# Shaping a minibinder against a rubredoxin-like zinc ribbon domain

The target was a rubredoxin-like zinc ribbon domain from the Streptomyces violaceusniger group. Its binding site consisted of an exposed strand edge, the adjoining sheet face and a few loop residues.

Target sequence: MSDALAEAEPFRTGLFRRSPFRLLGSRCDLCAHVTYPIRSFCPRCRRGRELTEIELSARGEIHTFTVVRQAPPGTEVPYVLAQVLLPEGCRVMATCVAEEGHAYAIGDVVELEPMAMLRATGPDAVGYRFRVIPRESS

Starting minibinder, 67 residues: GYDFELYDRNGNVYRIYPSKPPPDFEEAVQELFDLLNDKEFKDEKEAKEQAKQILSKYFPGAEITIQ

Folding the sequences together gives this model.
């Protein structure tokens, strides 16, 4: 599974790199505003300004989330969609997974990982999701 | 249909029951996240009404219940 997934096509080009697995964003050279996905203009400055492509952190925290308990056939439920805040200051929406029985909370620490995305035709593609990192006091 | 619980940063939980499945569920959720966490409302009634307006765009012809 992971070997086949490592060689699968991305479900959309330009969103992430695979070694290491990181999302790709833009940082404005003038105001330092960070966006995901990569953009050709800075939404804060509202001009076609020079932007630097950057790798975004793989760890972030749940900014807000939803628990989907019923969905159309073909989708396993329940599942969680989270808006994840990354240290660079941008938010990324993605599926979020955790250990069975985990009670999701705003502020949960999450880490980016690859995910198989099923296709109607052709081989599965690779996408991404976030996984809750269990909080453990040591 | 859909049955989902949306959590905002103020600790509110919204339970949303559209009668029909949407073609653009993730876009609807994204707009709801932005509305409920980034906009100030006078009360919960206003927040729910604006959320219904957003949902009606994504679930045309659906009955929408928010609790």
């Amino acid at each position: 599974m992971s070997d086949a997934l490592a060689e699968a096509e991305p479900f959309r080009t330009g969103l992430f790199r695979r070694s290491p697995f990181r999302l790709l964003g833009s940082r404005c050279d003038l105001c330092a505003h960070v966006t995901y996905p990569i953009r050709s203009f800075c939404p804060r400055c509202r001009r076609g300004r020079e932007l630097t492509e950057i790798e975004l952190s793989a760890r972030g925290e749940i900014h807000t989330f939803t628990v989907v308990r019923q969905a159309p056939p073909g989708t396993e439920v329940p599942y969680v969609l989270a808006q994840v805040l990354l240290p660079e200051g941008c938010r990324v929406m993605a599926t979020c997974v955790a250990e069975e029985g985990h009670a999701y909370a705003i502020g949960d620490v999450v880490e980016l990982e690859p995910m198989a995305m099923l296709r109607a035709t052709g081989p599965d593609a690779v996408g991404y999701r976030f996984r809750v990192i269990p909080r453990e006091s040591s | 249909g859909y049955d989902f619980e949306l959590y905002d940063r103020n600790g509110n939980v919204y339970r949303i029951y559209p009668s029909k499945p949407p073609p653009d569920f993730e876009e609807a959720v994204q707009e709801l996240f932005d509305l409920l966490n980034d906009k100030e409302f006078k009360d919960e009634k206003e927040a729910k009404e604006q959320a219904k307006q957003i949902l009606s765009k994504y679930f045309p012809g659906a009955e929408i219940t928010i609790q």

All structures and binding changes described here were predicted by computation, and none was observed experimentally.

The binder's first strand paired with the target's edge from Thr64 to Gln70, while its first helix lay across target Leu81, Gln83 and Met93. Each mutant was compared with the parent, meaning the best design up to that point.

## The paired strand

The first mutant combined E5L and Y7H and was predicted to be harmless, with no gain to displace the parent. Binder Leu5 gave up the glutamate's salt bridge to target Arg69 but still rested against it, and His7 took over the tyrosine's contact with target Phe65. Both kept their backbone hydrogen bonds, suggesting that the pairing could manage without the salt bridge.

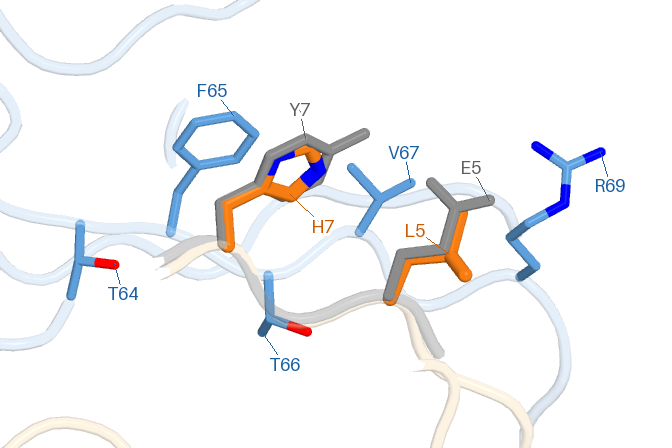
E5L and Y7H beside target Thr64 to Val67 and Arg69, with old side chains gray, new ones orange and target residues blue. Dashes in these pictures mark polar contacts in a single prediction; the text follows the consensus of the predictions, so the two can differ.

With Y7E, predicted affinity fell. Binder Tyr7 had lain against target Phe65, and the mutant could not be placed reliably on the target. A charged carboxylate was probably a poorer partner for that nonpolar ring than tyrosine or histidine.

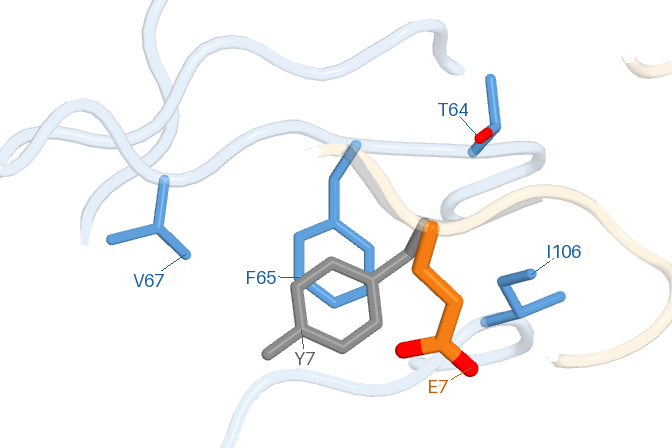
Y7E near target Thr64, Phe65, Val67 and Ile106.

Y2D together with E5R was predicted to destabilize the complex and left its geometry uncertain. Binder Tyr2 had covered target Val68, Ala71 and Pro72, a nonpolar patch ill suited to aspartate, while Arg5 reversed the charge facing target Arg69. Either could have been responsible.

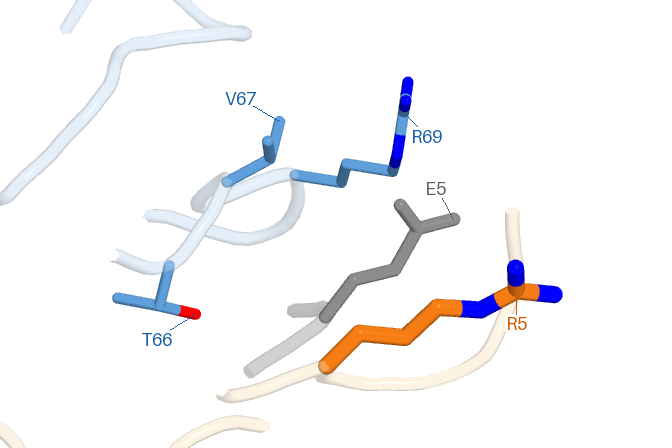
E5R with target Thr66, Val67 and Arg69.

L6H underperformed in silico. Binder Leu6 had sat against target Thr66, and no dependable binding mode emerged with histidine. A flat, polar ring may have fitted the threonine's methyl group less well than an aliphatic chain.

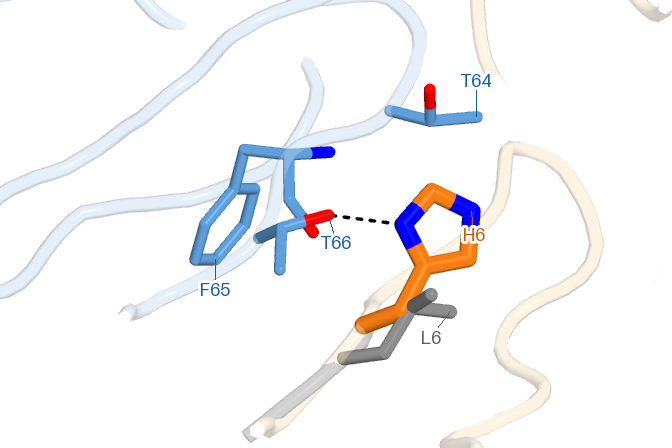
L6H alongside target Thr64, Phe65 and Thr66.

For the combination of E5D, L6K, Y7F and F25Y, predicted affinity was lower. It shortened the acid reaching target Arg69, put a charge by Thr66, removed a hydroxyl near Phe65 and added one near the hydrophobic Val68 and Leu81. The resulting structure was unreliable, and no single substitution could be blamed.

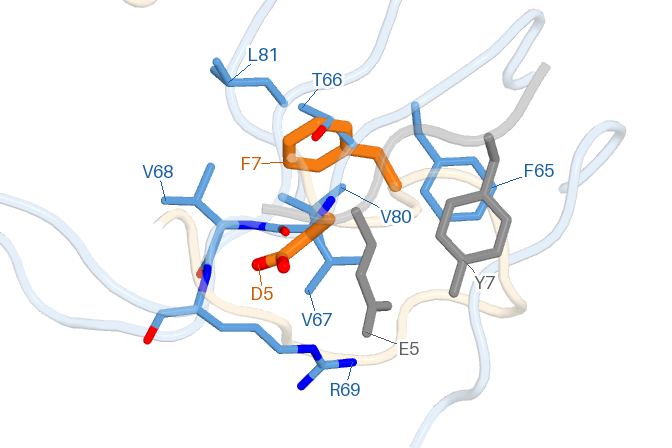
Y7F and E5D, overlaid on the parent's pose, near target Phe65 to Arg69, Val80 and Leu81.

F4P was predicted to be harmful. Binder Phe4 had leaned on target Val68, whereas the mutant found no convincing position. Proline removed the aromatic ring and, lacking a backbone NH, may also have disrupted the strand.

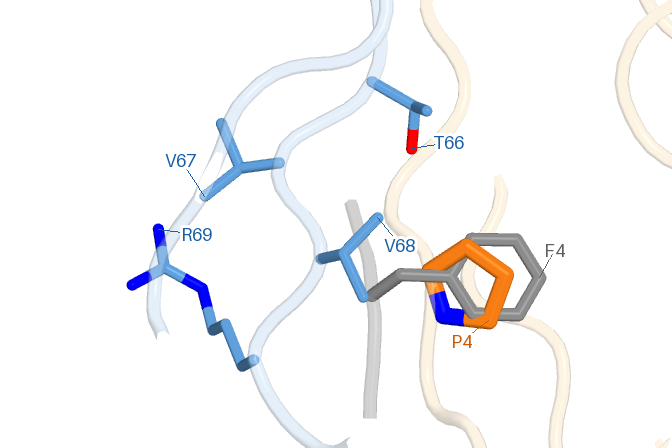
F4P opposite target Thr66 to Arg69.

With D3Y, predicted affinity rose, and this mutant became the parent. Binder Tyr3 kept the backbone hydrogen bonds to target Arg69 and Gln70 and lay against both residues, where aspartate had covered only Gln70. The ring plausibly gave their long side chains a broader surface to rest on. Elsewhere, binder Asn37 gained contact with target His63, while binder Tyr2, Glu26 and Val29 lost contact with target Val68, Leu81 and Thr66, respectively.

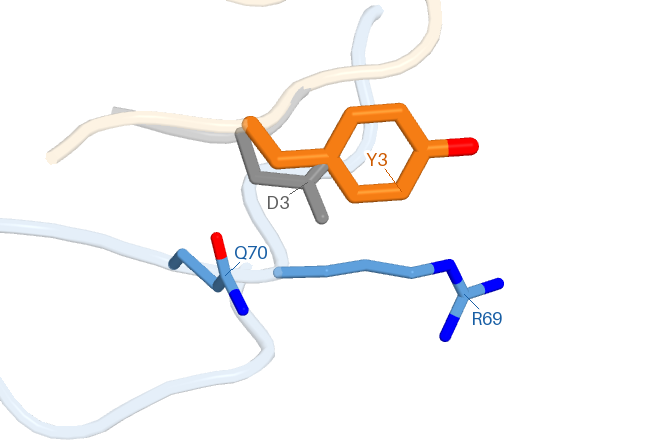
D3Y beside target Arg69 and Gln70.

## The helix over the sheet face

N37S was predicted to stabilize the complex and was carried forward. Binder Asn37 had touched target His63 and Thr64 and hydrogen-bonded to Thr64 and Gln83. Serine bonded to target Arg91 instead, and binder Tyr2 regained target Val68. Since local contacts were given up, the benefit may have come from a smaller residue letting the helix settle more comfortably.

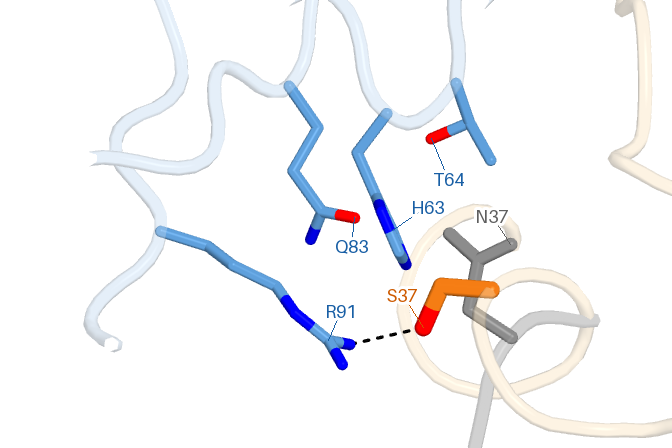
N37S among target His63, Thr64, Gln83 and Arg91.

E26D with E44L outperformed the parent in silico, and both were kept. Binder Asp26 only grazed target Leu81 and Met93, much as glutamate had grazed Met93, and position 44 in the second helix had no lasting target contact before or after. However, binder Val29 now met target Leu81 and Met93, and binder Asp34 formed a salt bridge with target Arg91, although binder Arg9 left target Ile106. The effect looked indirect and could not be assigned to either substitution.

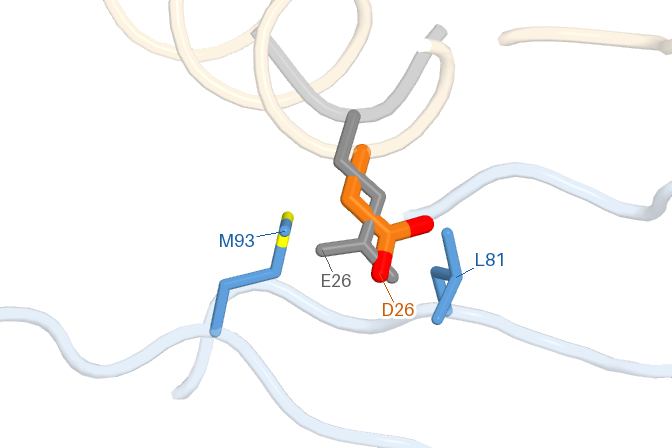
E26D near target Leu81 and Met93.

## The strand's side chains and the following loop

E5R, this time alone, was predicted to be harmful. The backbone hydrogen bonds to target Thr66 and Val67 survived, but the salt bridge to target Arg69 gave way to two positive charges close together. Because neutral leucine had been tolerated in the first mutant, repulsion seemed a likelier cause than the missing bridge.

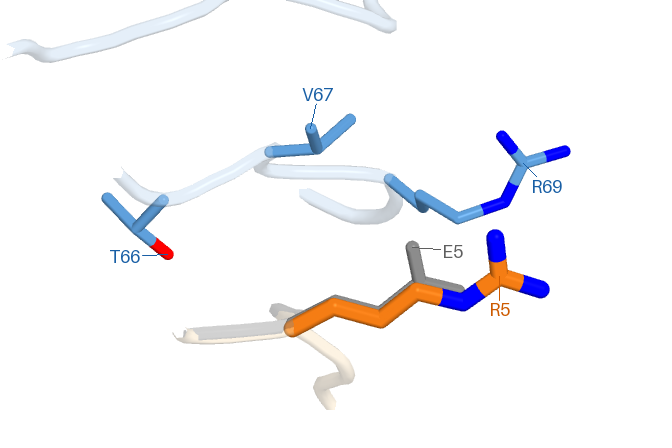
E5R facing target Thr66, Val67 and Arg69.

With F4L, predicted affinity fell sharply. Binder Leu4 still touched target Val68 and also reached Thr66, while binder Arg9 exchanged target Thr64 for Ile106. These contacts did not explain so large a loss, though the ring may have filled space that leucine could not.

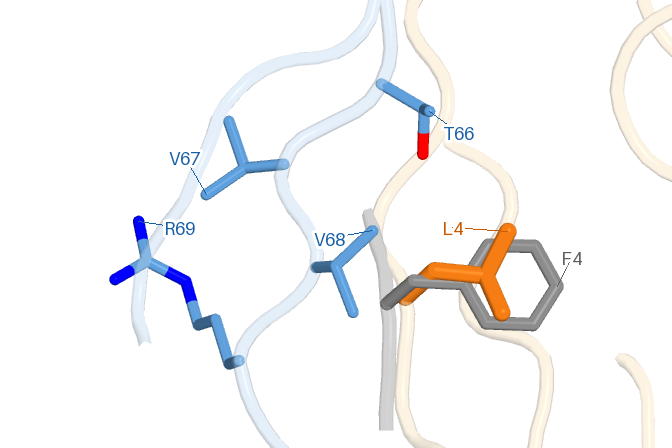
F4L alongside target Thr66 to Arg69.

Y3R plus R9N was predicted to destabilize the complex greatly. Binder Arg3 retained the backbone pairing but no longer lay against target Arg69, whose charge it shared. In the loop, binder Arg9 had hydrogen-bonded to target His63 and touched Thr64, whereas the shorter asparagine merely brushed them. The bridge from binder Asp34 to target Arg91 also disappeared, so several losses could have contributed.

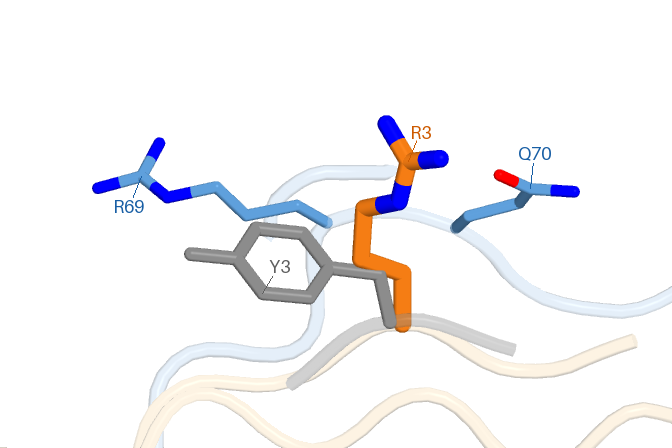
Y3R next to target Arg69 and Gln70.

Predicted affinity was far lower with F4E. A charge replaced the binder ring that had covered target Val68, and no trustworthy complex was obtained. Together with the proline and leucine results, this pointed to a need for aromatic bulk here.

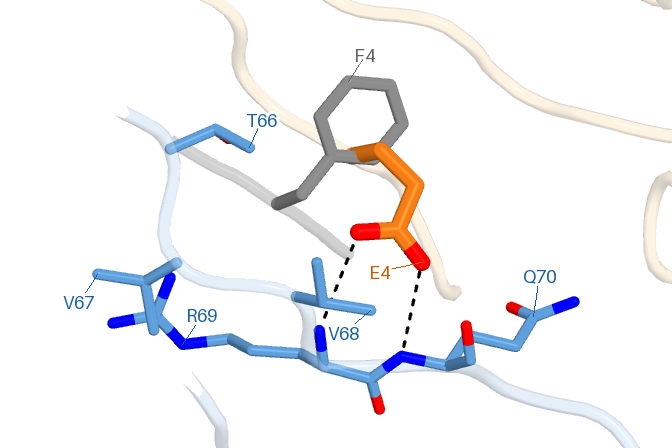
F4E opposite target Thr66 to Gln70.

The mutant carrying Y3G, E5D, Y7I and D34G underperformed by a wide margin in silico, with no well-defined binding mode. It removed the rings lying on target Arg69, Gln70 and Phe65, shortened the acid paired with Arg69, and deleted the side chain bonded to Gln83 and Arg91. The glycines may also have loosened the strand and helix, but the individual effects could not be separated.

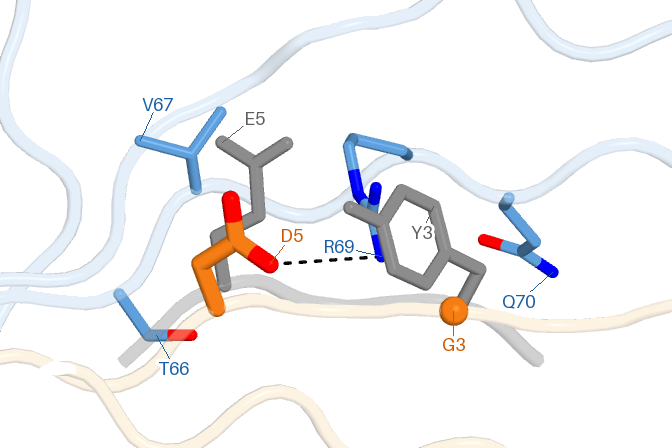
E5D and Y3G near target Thr66, Val67, Arg69 and Gln70.

## The rim and the middle of the strand

With L6I, Y17R, P22S and D34N together, predicted affinity rose sharply, and all four passed into the new parent. Binder Ile6 sat on target Thr66 as leucine had. On the binder's second strand, Arg17 hydrogen-bonded to target Gln70, where tyrosine had made no stable contact, and loop position 22 stayed out of the interface. Binder Asn34 kept the hydrogen bond to target Gln83 but lost the Arg91 salt bridge. This mutant alone could not show which change mattered.

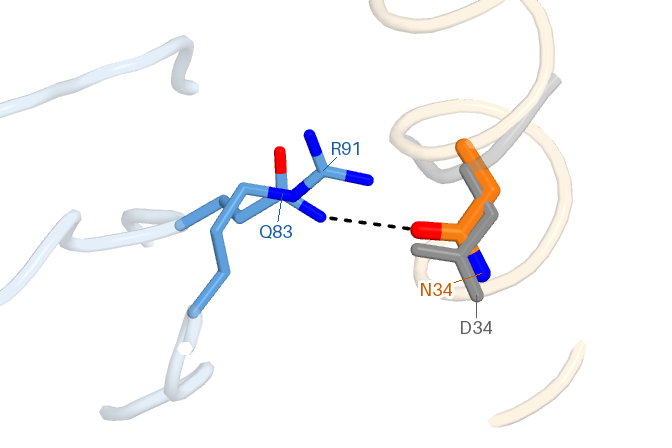
D34N beside target Gln83 and Arg91.

G1F with N34Y left predicted affinity about the same, and neither was kept. Binder Phe1 only skimmed target Gln70 to Pro72, as glycine had, while Tyr34 traded the hydrogen bond to target Gln83 for packing against Arg91. Hydrogen bonds from binder Arg17 to target Gln70 and from binder Ser37 to target Gln83 vanished too, suggesting that these bonds were dispensable or that the new packing offset their loss.

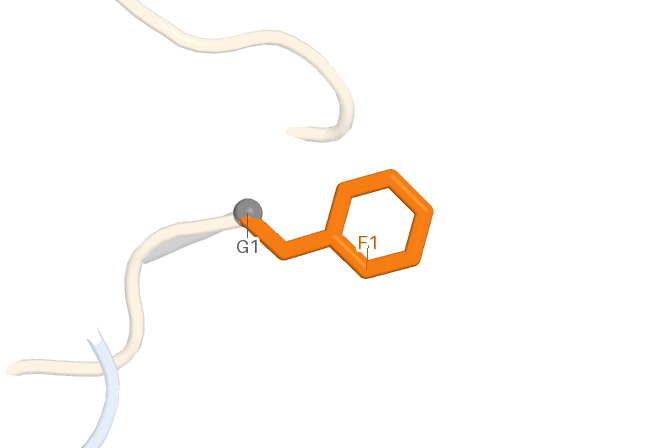
G1F at the binder's N-terminus, with no target residue near enough to be shown.

D8R was predicted to be very harmful. Binder Asp8 had made only glancing contact with target Ile106, and the mutant's placement was uncertain, so contacts offered little explanation. Aspartate may have supported the adjacent binder loop carrying Arg9.

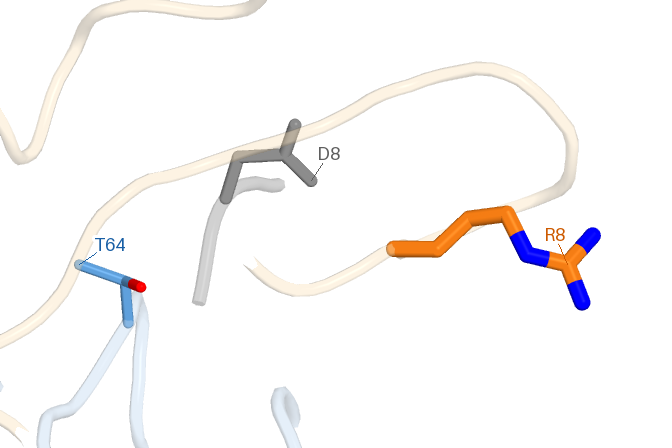
D8R, overlaid on the parent's pose, near target Thr64.

The reversion I6L was predicted to be harmless but no better, so isoleucine stayed. Both aliphatic side chains rested on target Thr66. The earlier large gain therefore probably came from Y17R, P22S, D34N or some combination of them.

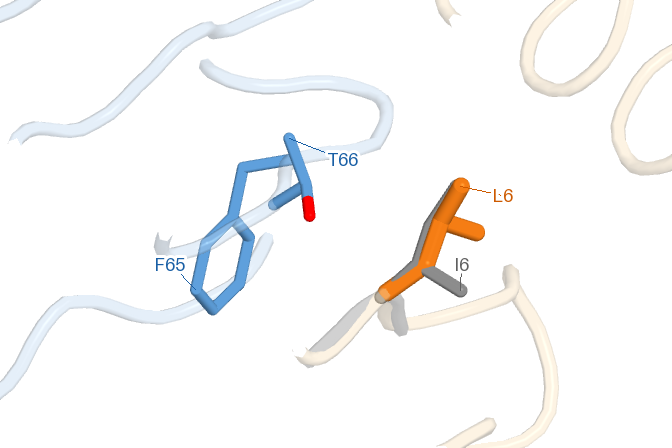
I6L beside target Phe65 and Thr66.

## The interface as a whole

The best design was the one that acquired L6I, Y17R, P22S and D34N on top of D3Y, N37S, E26D and E44L. Its predicted affinity was far higher than the starting design's, and its interface was modelled with confidence.

Final sequence: GYYFEIYDRNGNVYRIRPSKPSPDFDEAVQELFNLLSDKEFKDLKEAKEQAKQILSKYFPGAEITIQ

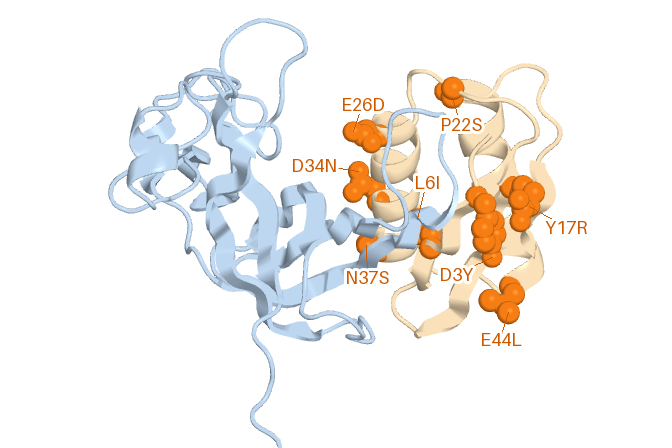
The final complex, with the target pale blue, the binder pale orange and side chains that differ from the start as orange spheres.

The predictions favored a binder strand paired with target Phe65 to Gln70 and rich in rings: Tyr3 against target Arg69 and Gln70, Phe4 against Val68, and Tyr7, or perhaps histidine, against Phe65. Binder position 6 suited leucine or isoleucine, and position 5 suited glutamate or apparently a neutral residue. At the strand's ends, the favored designs kept Tyr2, Asp8 and a long Arg9 reaching target His63.

On the helix, binder Phe25, Val29 and especially Phe33 covered the sheet face, and Asp38 paired with target Arg91, although none was tested alone. A small serine was preferred to asparagine at position 37, while position 34 appeared more permissive. The predictions argued against a positive charge at position 5, replacing Phe4 even with leucine, histidine at position 6, an acid at position 7 and arginine at position 8.